# Antibody contacts with a glutaredoxin-like protein

The starting design is an antibody Fv that sits against a mostly helical face of NrdH, a putative glutaredoxin-like protein from Mycoplasmatota. Every structure and binding effect here is a model's prediction, not an experimental finding.

Target: MSVIMITKDNCPQCNKLKMFLKLALNNKYEKDILIVNRETNTKEYEELTSKYQVLTLPAMIAGDEVLTKTEPSNVVNFLEKHIGKK

Starting design: VH: EVQLVESGGALVQPGRSLRLSCAASGFVSEYSVMHWVRQAPGKGLEWVSGISSDESVKGYADSVKGRFTISRDNAKNSLYLQVNSLRAEDTALYYCVKEDFYFDSGYGDLDIYEYWGQGTLVTVSS VL: DIVMTQFPLSLPVTPGEPASISCRSSQSHLNTYDNSFVDWYLQKPGQSPQLLIYLIPERASGVPDRFSGSGSGTDFTLKISRVEAEDVGVYYCMQTNYGYTFGQGTRLEIK

Structure prediction before any mutation:
Amino acid sequence: MSVIMITKDNCPQCNKLKMFLKLALNNKYEKDILIVNRETNTKEYEELTSKYQVLTLPAMIAGDEVLTKTEPSNVVNFLEKHIGKK
Amino acid sequence: EVQLVESGGALVQPGRSLRLSCAASGFVSEYSVMHWVRQAPGKGLEWVSGISSDESVKGYADSVKGRFTISRDNAKNSLYLQVNSLRAEDTALYYCVKEDFYFDSGYGDLDIYEYWGQGTLVTVSS
Amino acid sequence: DIVMTQFPLSLPVTPGEPASISCRSSQSHLNTYDNSFVDWYLQKPGQSPQLLIYLIPERASGVPDRFSGSGSGTDFTLKISRVEAEDVGVYYCMQTNYGYTFGQGTRLEIK
């Protein structure tokens, strides 16, 4: 199952989350995360942010669940729930 | 504030072993990646080894694979490097590096901080 | 292994003038999560290295906005819009996409 990460350009918190996923989590979820960026995936971005009422970035989406408070423990719990422990 | 203090560097003959230590003090992050970086006298920086927060992933530069072993003790907030079969080219100042991921619960912001120690000198000479 | 090659190796500058340092990766596979994981460091004389730029273009805390990073793929650049005397030292790029590799360093000096 894939997790969607909603991002935009010029988003420091998006970049810090990417660093967390790469470095702190040993990049173990890279193939499970699909990036939907406002500038490069505009149609998909608008559909997803409207559907899930995403008001802040970054956000993560899996199935019908959305995570907008992307603190480290919440991100880890979200990935483990929808992808599994690695 | 976070401080890193390395120890264990010495003057030794080729083929000998040392154990380098790094004691971290101050605020403790739930998520941290720690590294050893060395710098030979008058030369540039060389990444040596790194270890993940949960200790499940360890990495080594090709120049030290099979000779060096990284470890950490999270209860003691400490990093170690066992350096075996030392060679003249291992002569360097060895830095401890810690990258911390903090969450500011007040504003929901993720912050990233990187700390370096002052280094411990290993000299390998006959 | 990835090699990071810096240009120039020595950079004499006049205070107040701009400076530019290039870093080239031997591989184009520096794109994780649609970003290149390339950082920039400064080592001032007699000091430990300090992080300037991480995950281009993010400046580390306390780094003045005269420092900026750019680039993608294999080519990355650190720019200093107006060099100050305190900027003297050796600048290193580092990649973290595939292991960890420093460039060989660029010594910035006041001429």

Binder residues are marked HC (heavy chain) or LC (light chain) and numbered sequentially along each chain; unmarked residues are the target's. CDR-H3 and the light chain grip the helix carrying Lys16, Met19 and Lys22, while heavy-chain aromatics reach Phe20 and Pro72. Each design is built on the incumbent, the best so far, and compared with it.

## HC Leu110Ile and LC Thr32Ala

Isoleucine goes in place of HC Leu110, which touches Lys16 and Pro72 and makes backbone hydrogen bonds to Gln13 and Lys16. Alanine replaces LC Thr32, which touches Lys22. The model says the pair weakens the interface. No reliable pose emerges, and neither mutation can be singled out.

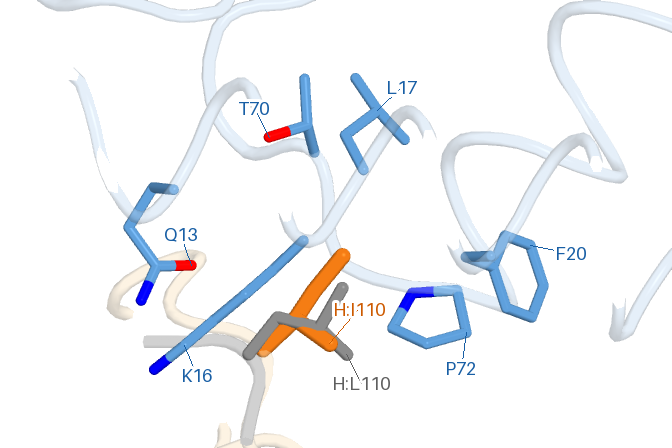
HC Leu110Ile near Gln13, Lys16 and Pro72, with the old side chain gray, the new one orange and target residues blue. In every panel, a dashed line is a polar contact in that particular model; the discussion ignores those that don't recur across predictions.

## HC Ile112Ala

This design has alanine in place of HC Ile112, which rests against Lys16 and Met19. It is predicted to associate less readily than the incumbent. Its pose is uncertain, but a methyl group probably covers too little of these long side chains.

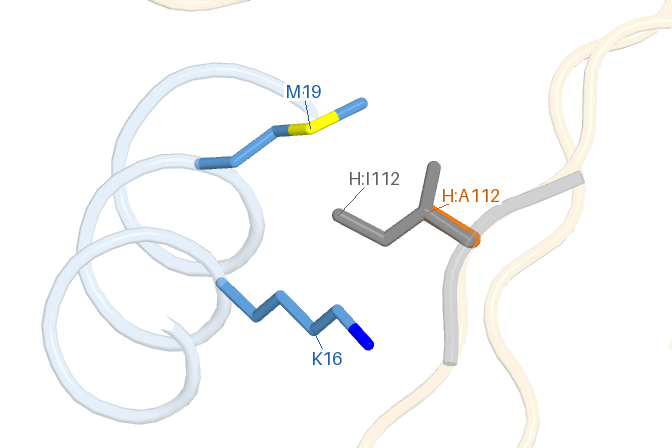
HC Ile112Ala beside Lys16 and Met19.

## HC Leu110Trp and LC Asn35Pro

Tryptophan goes in place of HC Leu110, by Lys16 and Pro72, and proline in place of LC Asn35, which hydrogen-bonds to Lys18. Predicted binding is diminished. The model cannot settle on a pose; either tryptophan's bulk or proline's backbone restriction could be responsible.

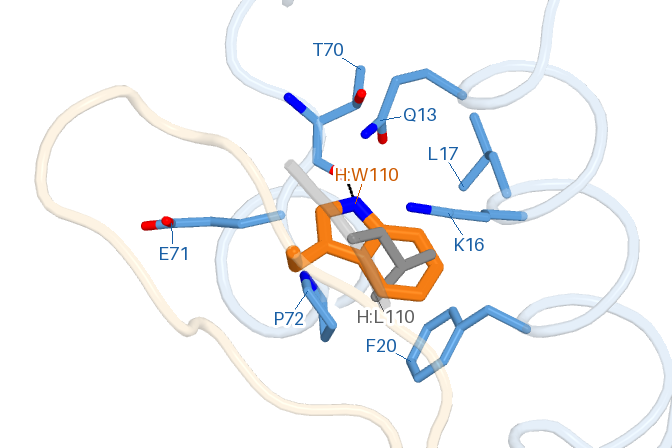
HC Leu110Trp near Gln13, Lys16 and Pro72.

## HC Asp54Tyr

Tyrosine goes in place of HC Asp54, a CDR-H2 residue that only grazes Asn26. The model says this greatly strengthens the interface, and the design becomes the incumbent. The tyrosine lies against Leu25 and Val76, hydrogen-bonds to Glu80 and makes a backbone hydrogen bond with Asn26. LC Tyr100 also reaches Leu23. A ring with a polar tip seems well matched to this hydrophobic patch with an acidic rim.

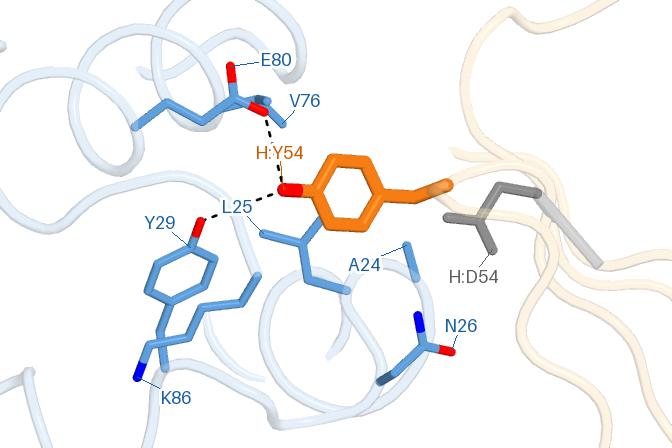
HC Asp54Tyr with Leu25, Asn26, Val76 and Glu80.

## LC Phe37Tyr

Here tyrosine stands in place of LC Phe37, which contacts Lys18, Met19 and Lys22 from CDR-L1. The variant is expected to associate less readily than the incumbent. It keeps those neighbors and adds a hydrogen bond to the Lys18 backbone, so contacts alone do not explain the loss.

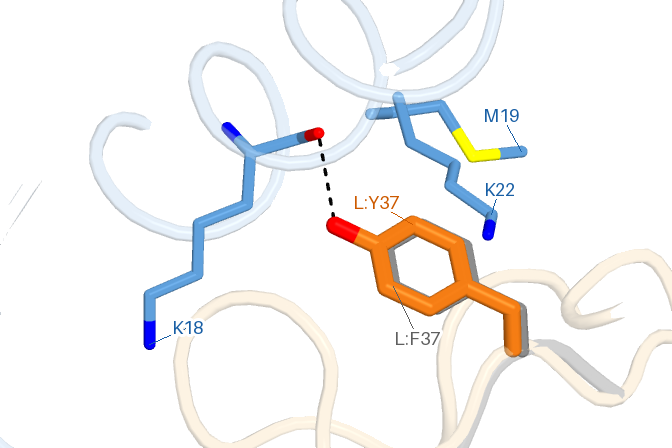
LC Phe37Tyr against Lys18, Met19 and Lys22.

## HC Tyr31Phe

Phenylalanine goes in place of HC Tyr31, the CDR-H1 residue now touching Phe20, Pro72, Ser73 and Val76. Computed binding is enhanced, and the mutation is carried forward. The contacts are unchanged, suggesting that this largely nonpolar site prefers a ring with no hydroxyl to bury.

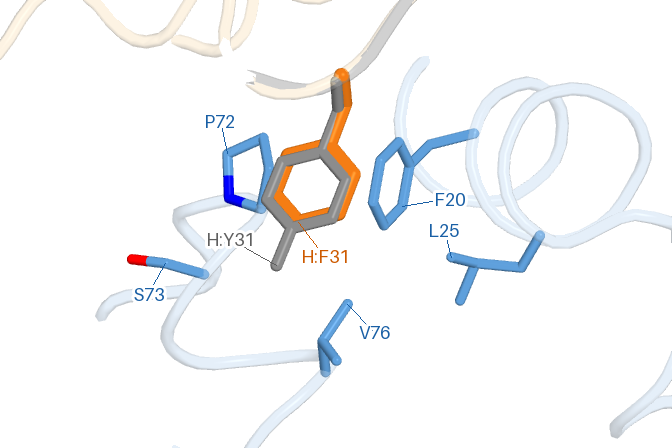
HC Tyr31Phe among Phe20, Pro72, Ser73 and Val76.

## HC Phe31Ser

This design puts serine in place of HC Phe31, in that same site. The model says the mutation greatly weakens the interface. No dependable pose results, plausibly because a small polar side chain leaves the space between Phe20 and Pro72 unfilled.

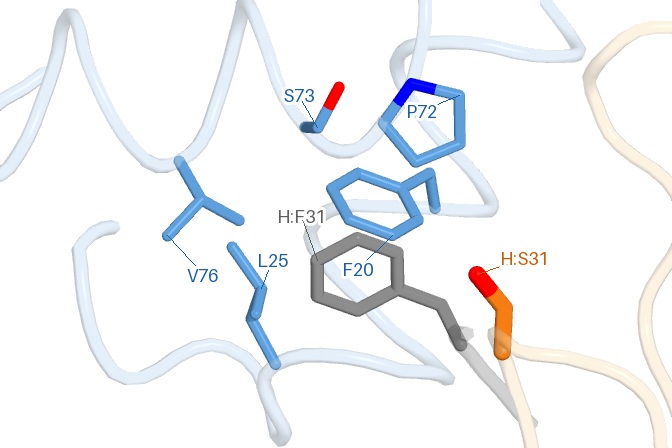
HC Phe31Ser near Phe20, Pro72 and Val76.

## HC Phe101Trp

Tryptophan goes in place of HC Phe101, which nestles against Met19, Phe20 and Ala24 from CDR-H3. The variant is predicted to associate far less readily than the incumbent. Its placement is unresolved, but the larger ring may not fit against the helix.

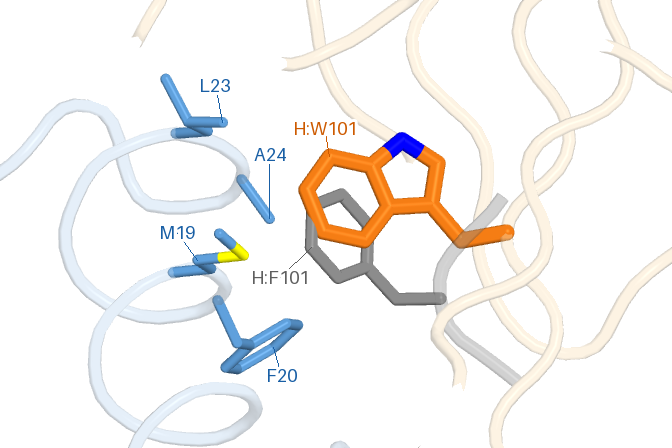
HC Phe101Trp with Met19, Phe20, Leu23 and Ala24.

## LC Thr32Tyr

Tyrosine stands in place of LC Thr32, which now touches Glu30 and shares a backbone hydrogen bond with it. Predicted binding is roughly preserved, and the incumbent stays. Tyrosine still touches Glu30 but loses the bond, and HC Phe103 leaves Lys69. The extra bulk appears to be tolerated without helping.

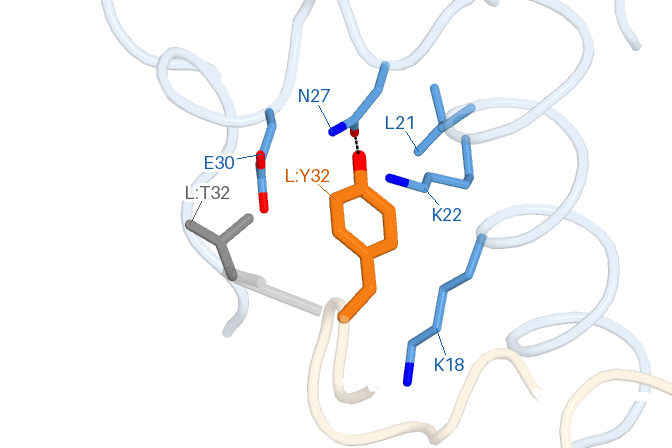
LC Thr32Tyr near Lys22 and Glu30, with the old binder overlaid on the new pose.

## HC Phe103Trp and HC Asp109Glu

Tryptophan goes in place of HC Phe103, which meets Lys69, Glu71 and Pro72, and glutamate in place of HC Asp109, which meets Gln13. The model says the pair strengthens the interface, and both are carried forward. Tryptophan adds Thr70 to its neighbors, while glutamate stays on Gln13. Broader coverage of the loop may help, though the credit cannot be divided.

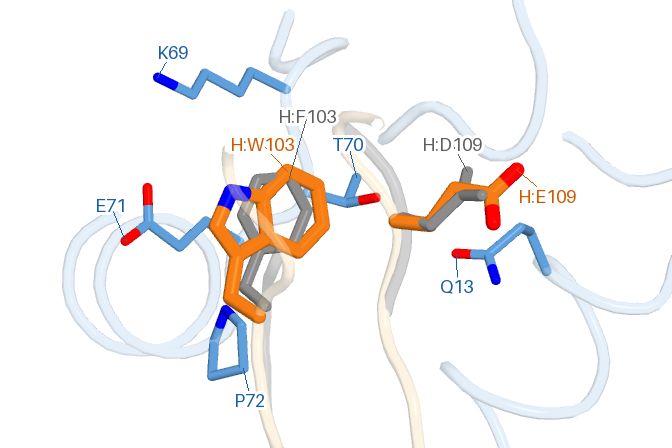
HC Phe103Trp and HC Asp109Glu with Gln13 and Lys69 through Pro72.

## LC Phe37Tyr in the new background

The incumbent receives tyrosine in place of LC Phe37, still against Lys18, Met19 and Lys22. The variant is expected to associate less readily. The bond to the Lys18 backbone reappears, along with contacts elsewhere, such as HC Val33 with Leu23. Perhaps burying the hydroxyl costs more than its bond returns.

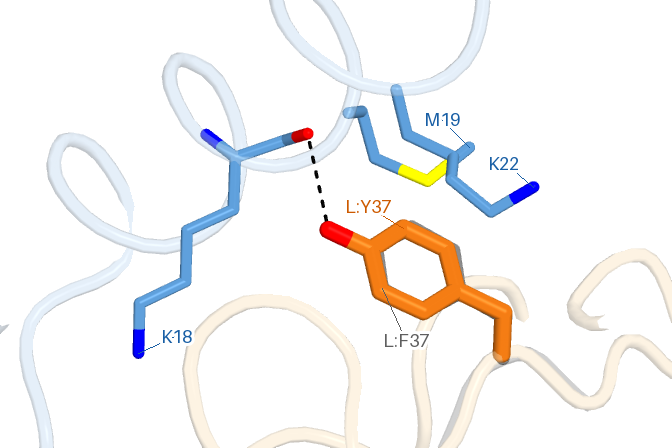
LC Phe37Tyr beside Lys18, Met19 and Lys22.

## HC Phe31Met

Methionine goes in place of HC Phe31, which spans Phe20, Pro72, Ser73 and Val76. Modelled binding is sharply diminished. Methionine keeps only Phe20, and LC Tyr33 loses touch with Lys22 and Ile35. The site seems to need a ring's shape as well as hydrophobicity.

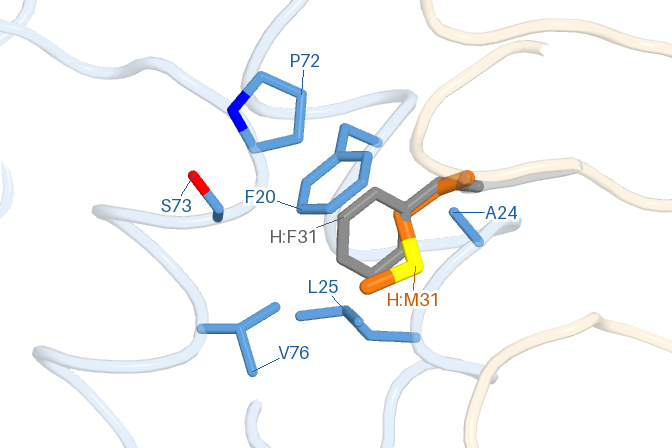
HC Phe31Met near Phe20, Pro72 and Val76.

## LC Phe37Gln and LC Thr96Tyr

Glutamine goes in place of LC Phe37, by Lys18, Met19 and Lys22, and tyrosine in place of LC Thr96, which has a backbone hydrogen bond with Lys22. The model says the pair weakens the interface. Glutamine hydrogen-bonds to Lys22 but leaves Lys18 and Met19; tyrosine touches Lys22 and Leu23 but loses the backbone bond. Either loss could matter.

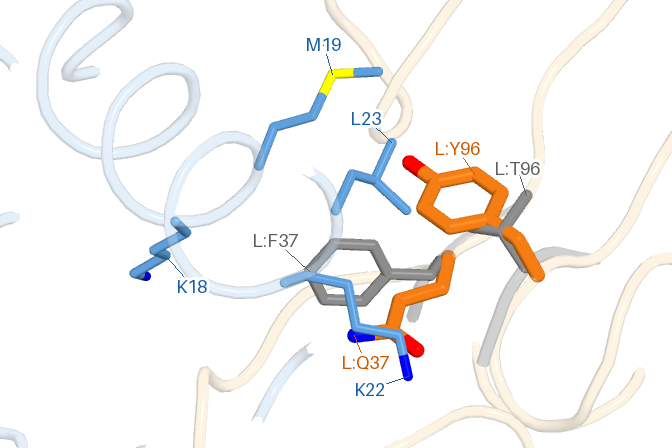
LC Phe37Gln and LC Thr96Tyr with Lys18, Met19, Lys22 and Leu23.

## HC Ser105Glu

This design has glutamate in place of HC Ser105, a CDR-H3 residue with no lasting target contact. It is predicted to associate about as readily as the incumbent, which stays. A salt bridge forms with Lys69, but repulsion from nearby Glu71 may cancel the benefit.

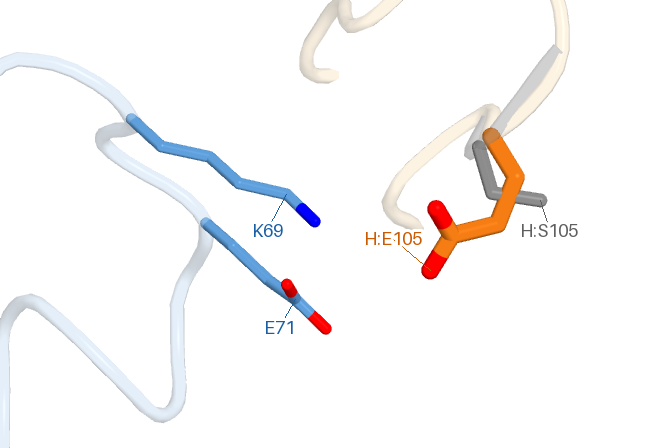
HC Ser105Glu near Lys69 and Glu71.

## HC Phe101Tyr and HC Leu110Asp

Tyrosine goes in place of HC Phe101, against Met19, Phe20 and Ala24, and aspartate in place of HC Leu110, against Gln13, Lys16 and Pro72. Computed binding is greatly diminished. Tyrosine keeps only Met19, aspartate holds no stable contact, and HC Phe31 shifts from Pro72, Ser73 and Val76 toward Leu23 and Ala24. Added polarity at either position may unseat the heavy chain.

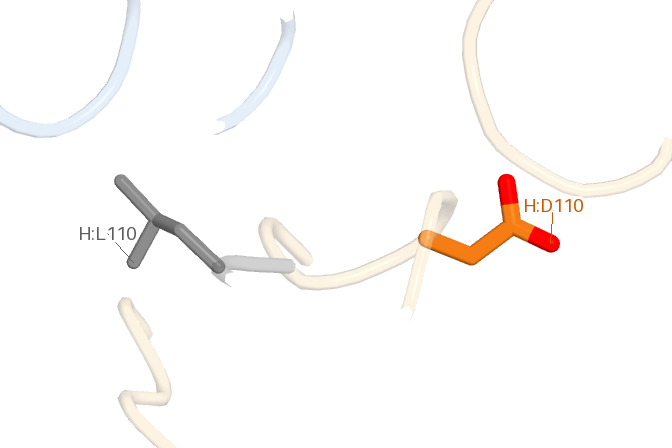
HC Leu110Asp, with the old binder overlaid on the new pose and no target residue close enough to draw.

## HC Ser52Arg and LC Tyr54Leu

Arginine goes in place of HC Ser52, which hydrogen-bonds to Asn26, and leucine in place of framework LC Tyr54, which touches Lys16 and Met19. The model says the interface stays about as strong, so the incumbent remains. Arginine bonds to Asn26 and the Leu23 backbone, and HC Glu55 pairs with Lys28. However, leucine loses Lys16, and HC Tyr54 loses its bond with Asn26. Gains and losses appear to balance.

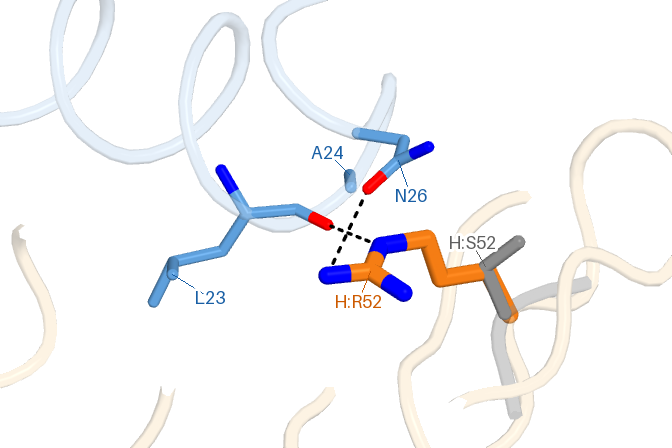
HC Ser52Arg with Leu23, Ala24 and Asn26.

## HC Trp103Gln

Glutamine stands in place of HC Trp103, which covers Lys69 through Pro72. The variant is predicted to associate less readily than the incumbent. It keeps Glu71 and Pro72 and hydrogen-bonds to Ser73, but gives up Lys69 and Thr70. Broad aromatic contact seems worth more here than the new bonds.

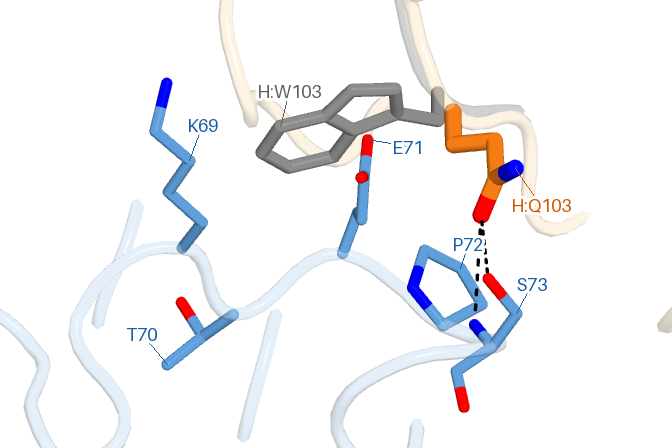
HC Trp103Gln alongside Lys69 through Ser73.

## The overall best design

The best design combines HC Tyr31Phe, Asp54Tyr, Phe103Trp and Asp109Glu with an unchanged light chain. It is predicted to bind far better than the start, with a confidently modelled interface.

Final design: VH: EVQLVESGGALVQPGRSLRLSCAASGFVSEFSVMHWVRQAPGKGLEWVSGISSYESVKGYADSVKGRFTISRDNAKNSLYLQVNSLRAEDTALYYCVKEDFYWDSGYGELDIYEYWGQGTLVTVSS VL: DIVMTQFPLSLPVTPGEPASISCRSSQSHLNTYDNSFVDWYLQKPGQSPQLLIYLIPERASGVPDRFSGSGSGTDFTLKISRVEAEDVGVYYCMQTNYGYTFGQGTRLEIK

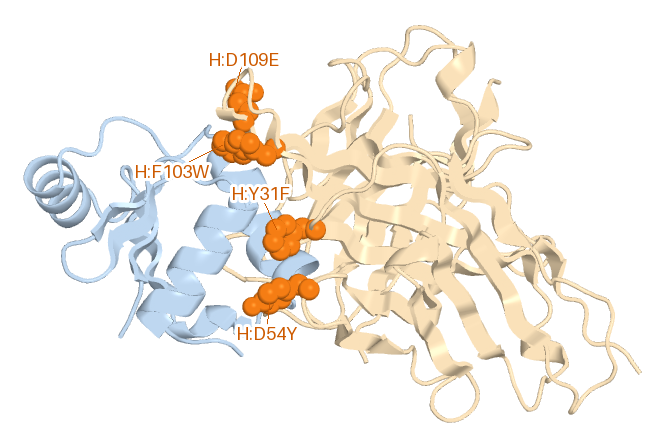
The final complex, with the target pale blue, the binder pale orange and changed side chains as orange spheres.

## What the target wants

The predictions favor aromatics fitted to each patch: phenylalanine at HC 31 between Phe20 and Pro72, tyrosine at HC 54 across Leu25 and Val76 to Glu80, and a broad ring at HC 103 along the Lys69 loop. Tryptophan there is favored in combination with HC Glu109.

Around Met19, they favor keeping HC Phe101, HC Ile112 and LC Phe37. HC Leu110 also looks worth keeping, though it is only ever changed alongside another residue. The salt bridge from HC Asp111 to Lys16 and the broad contact of LC Tyr33 persist, but neither is tested.

The predictions disfavor losing the ring at HC 31 or HC 103, enlarging HC Phe101, shrinking HC Ile112, and adding a hydroxyl at HC 31 or LC 37. On this surface, an extra hydrogen bond or salt bridge does not by itself improve predicted binding.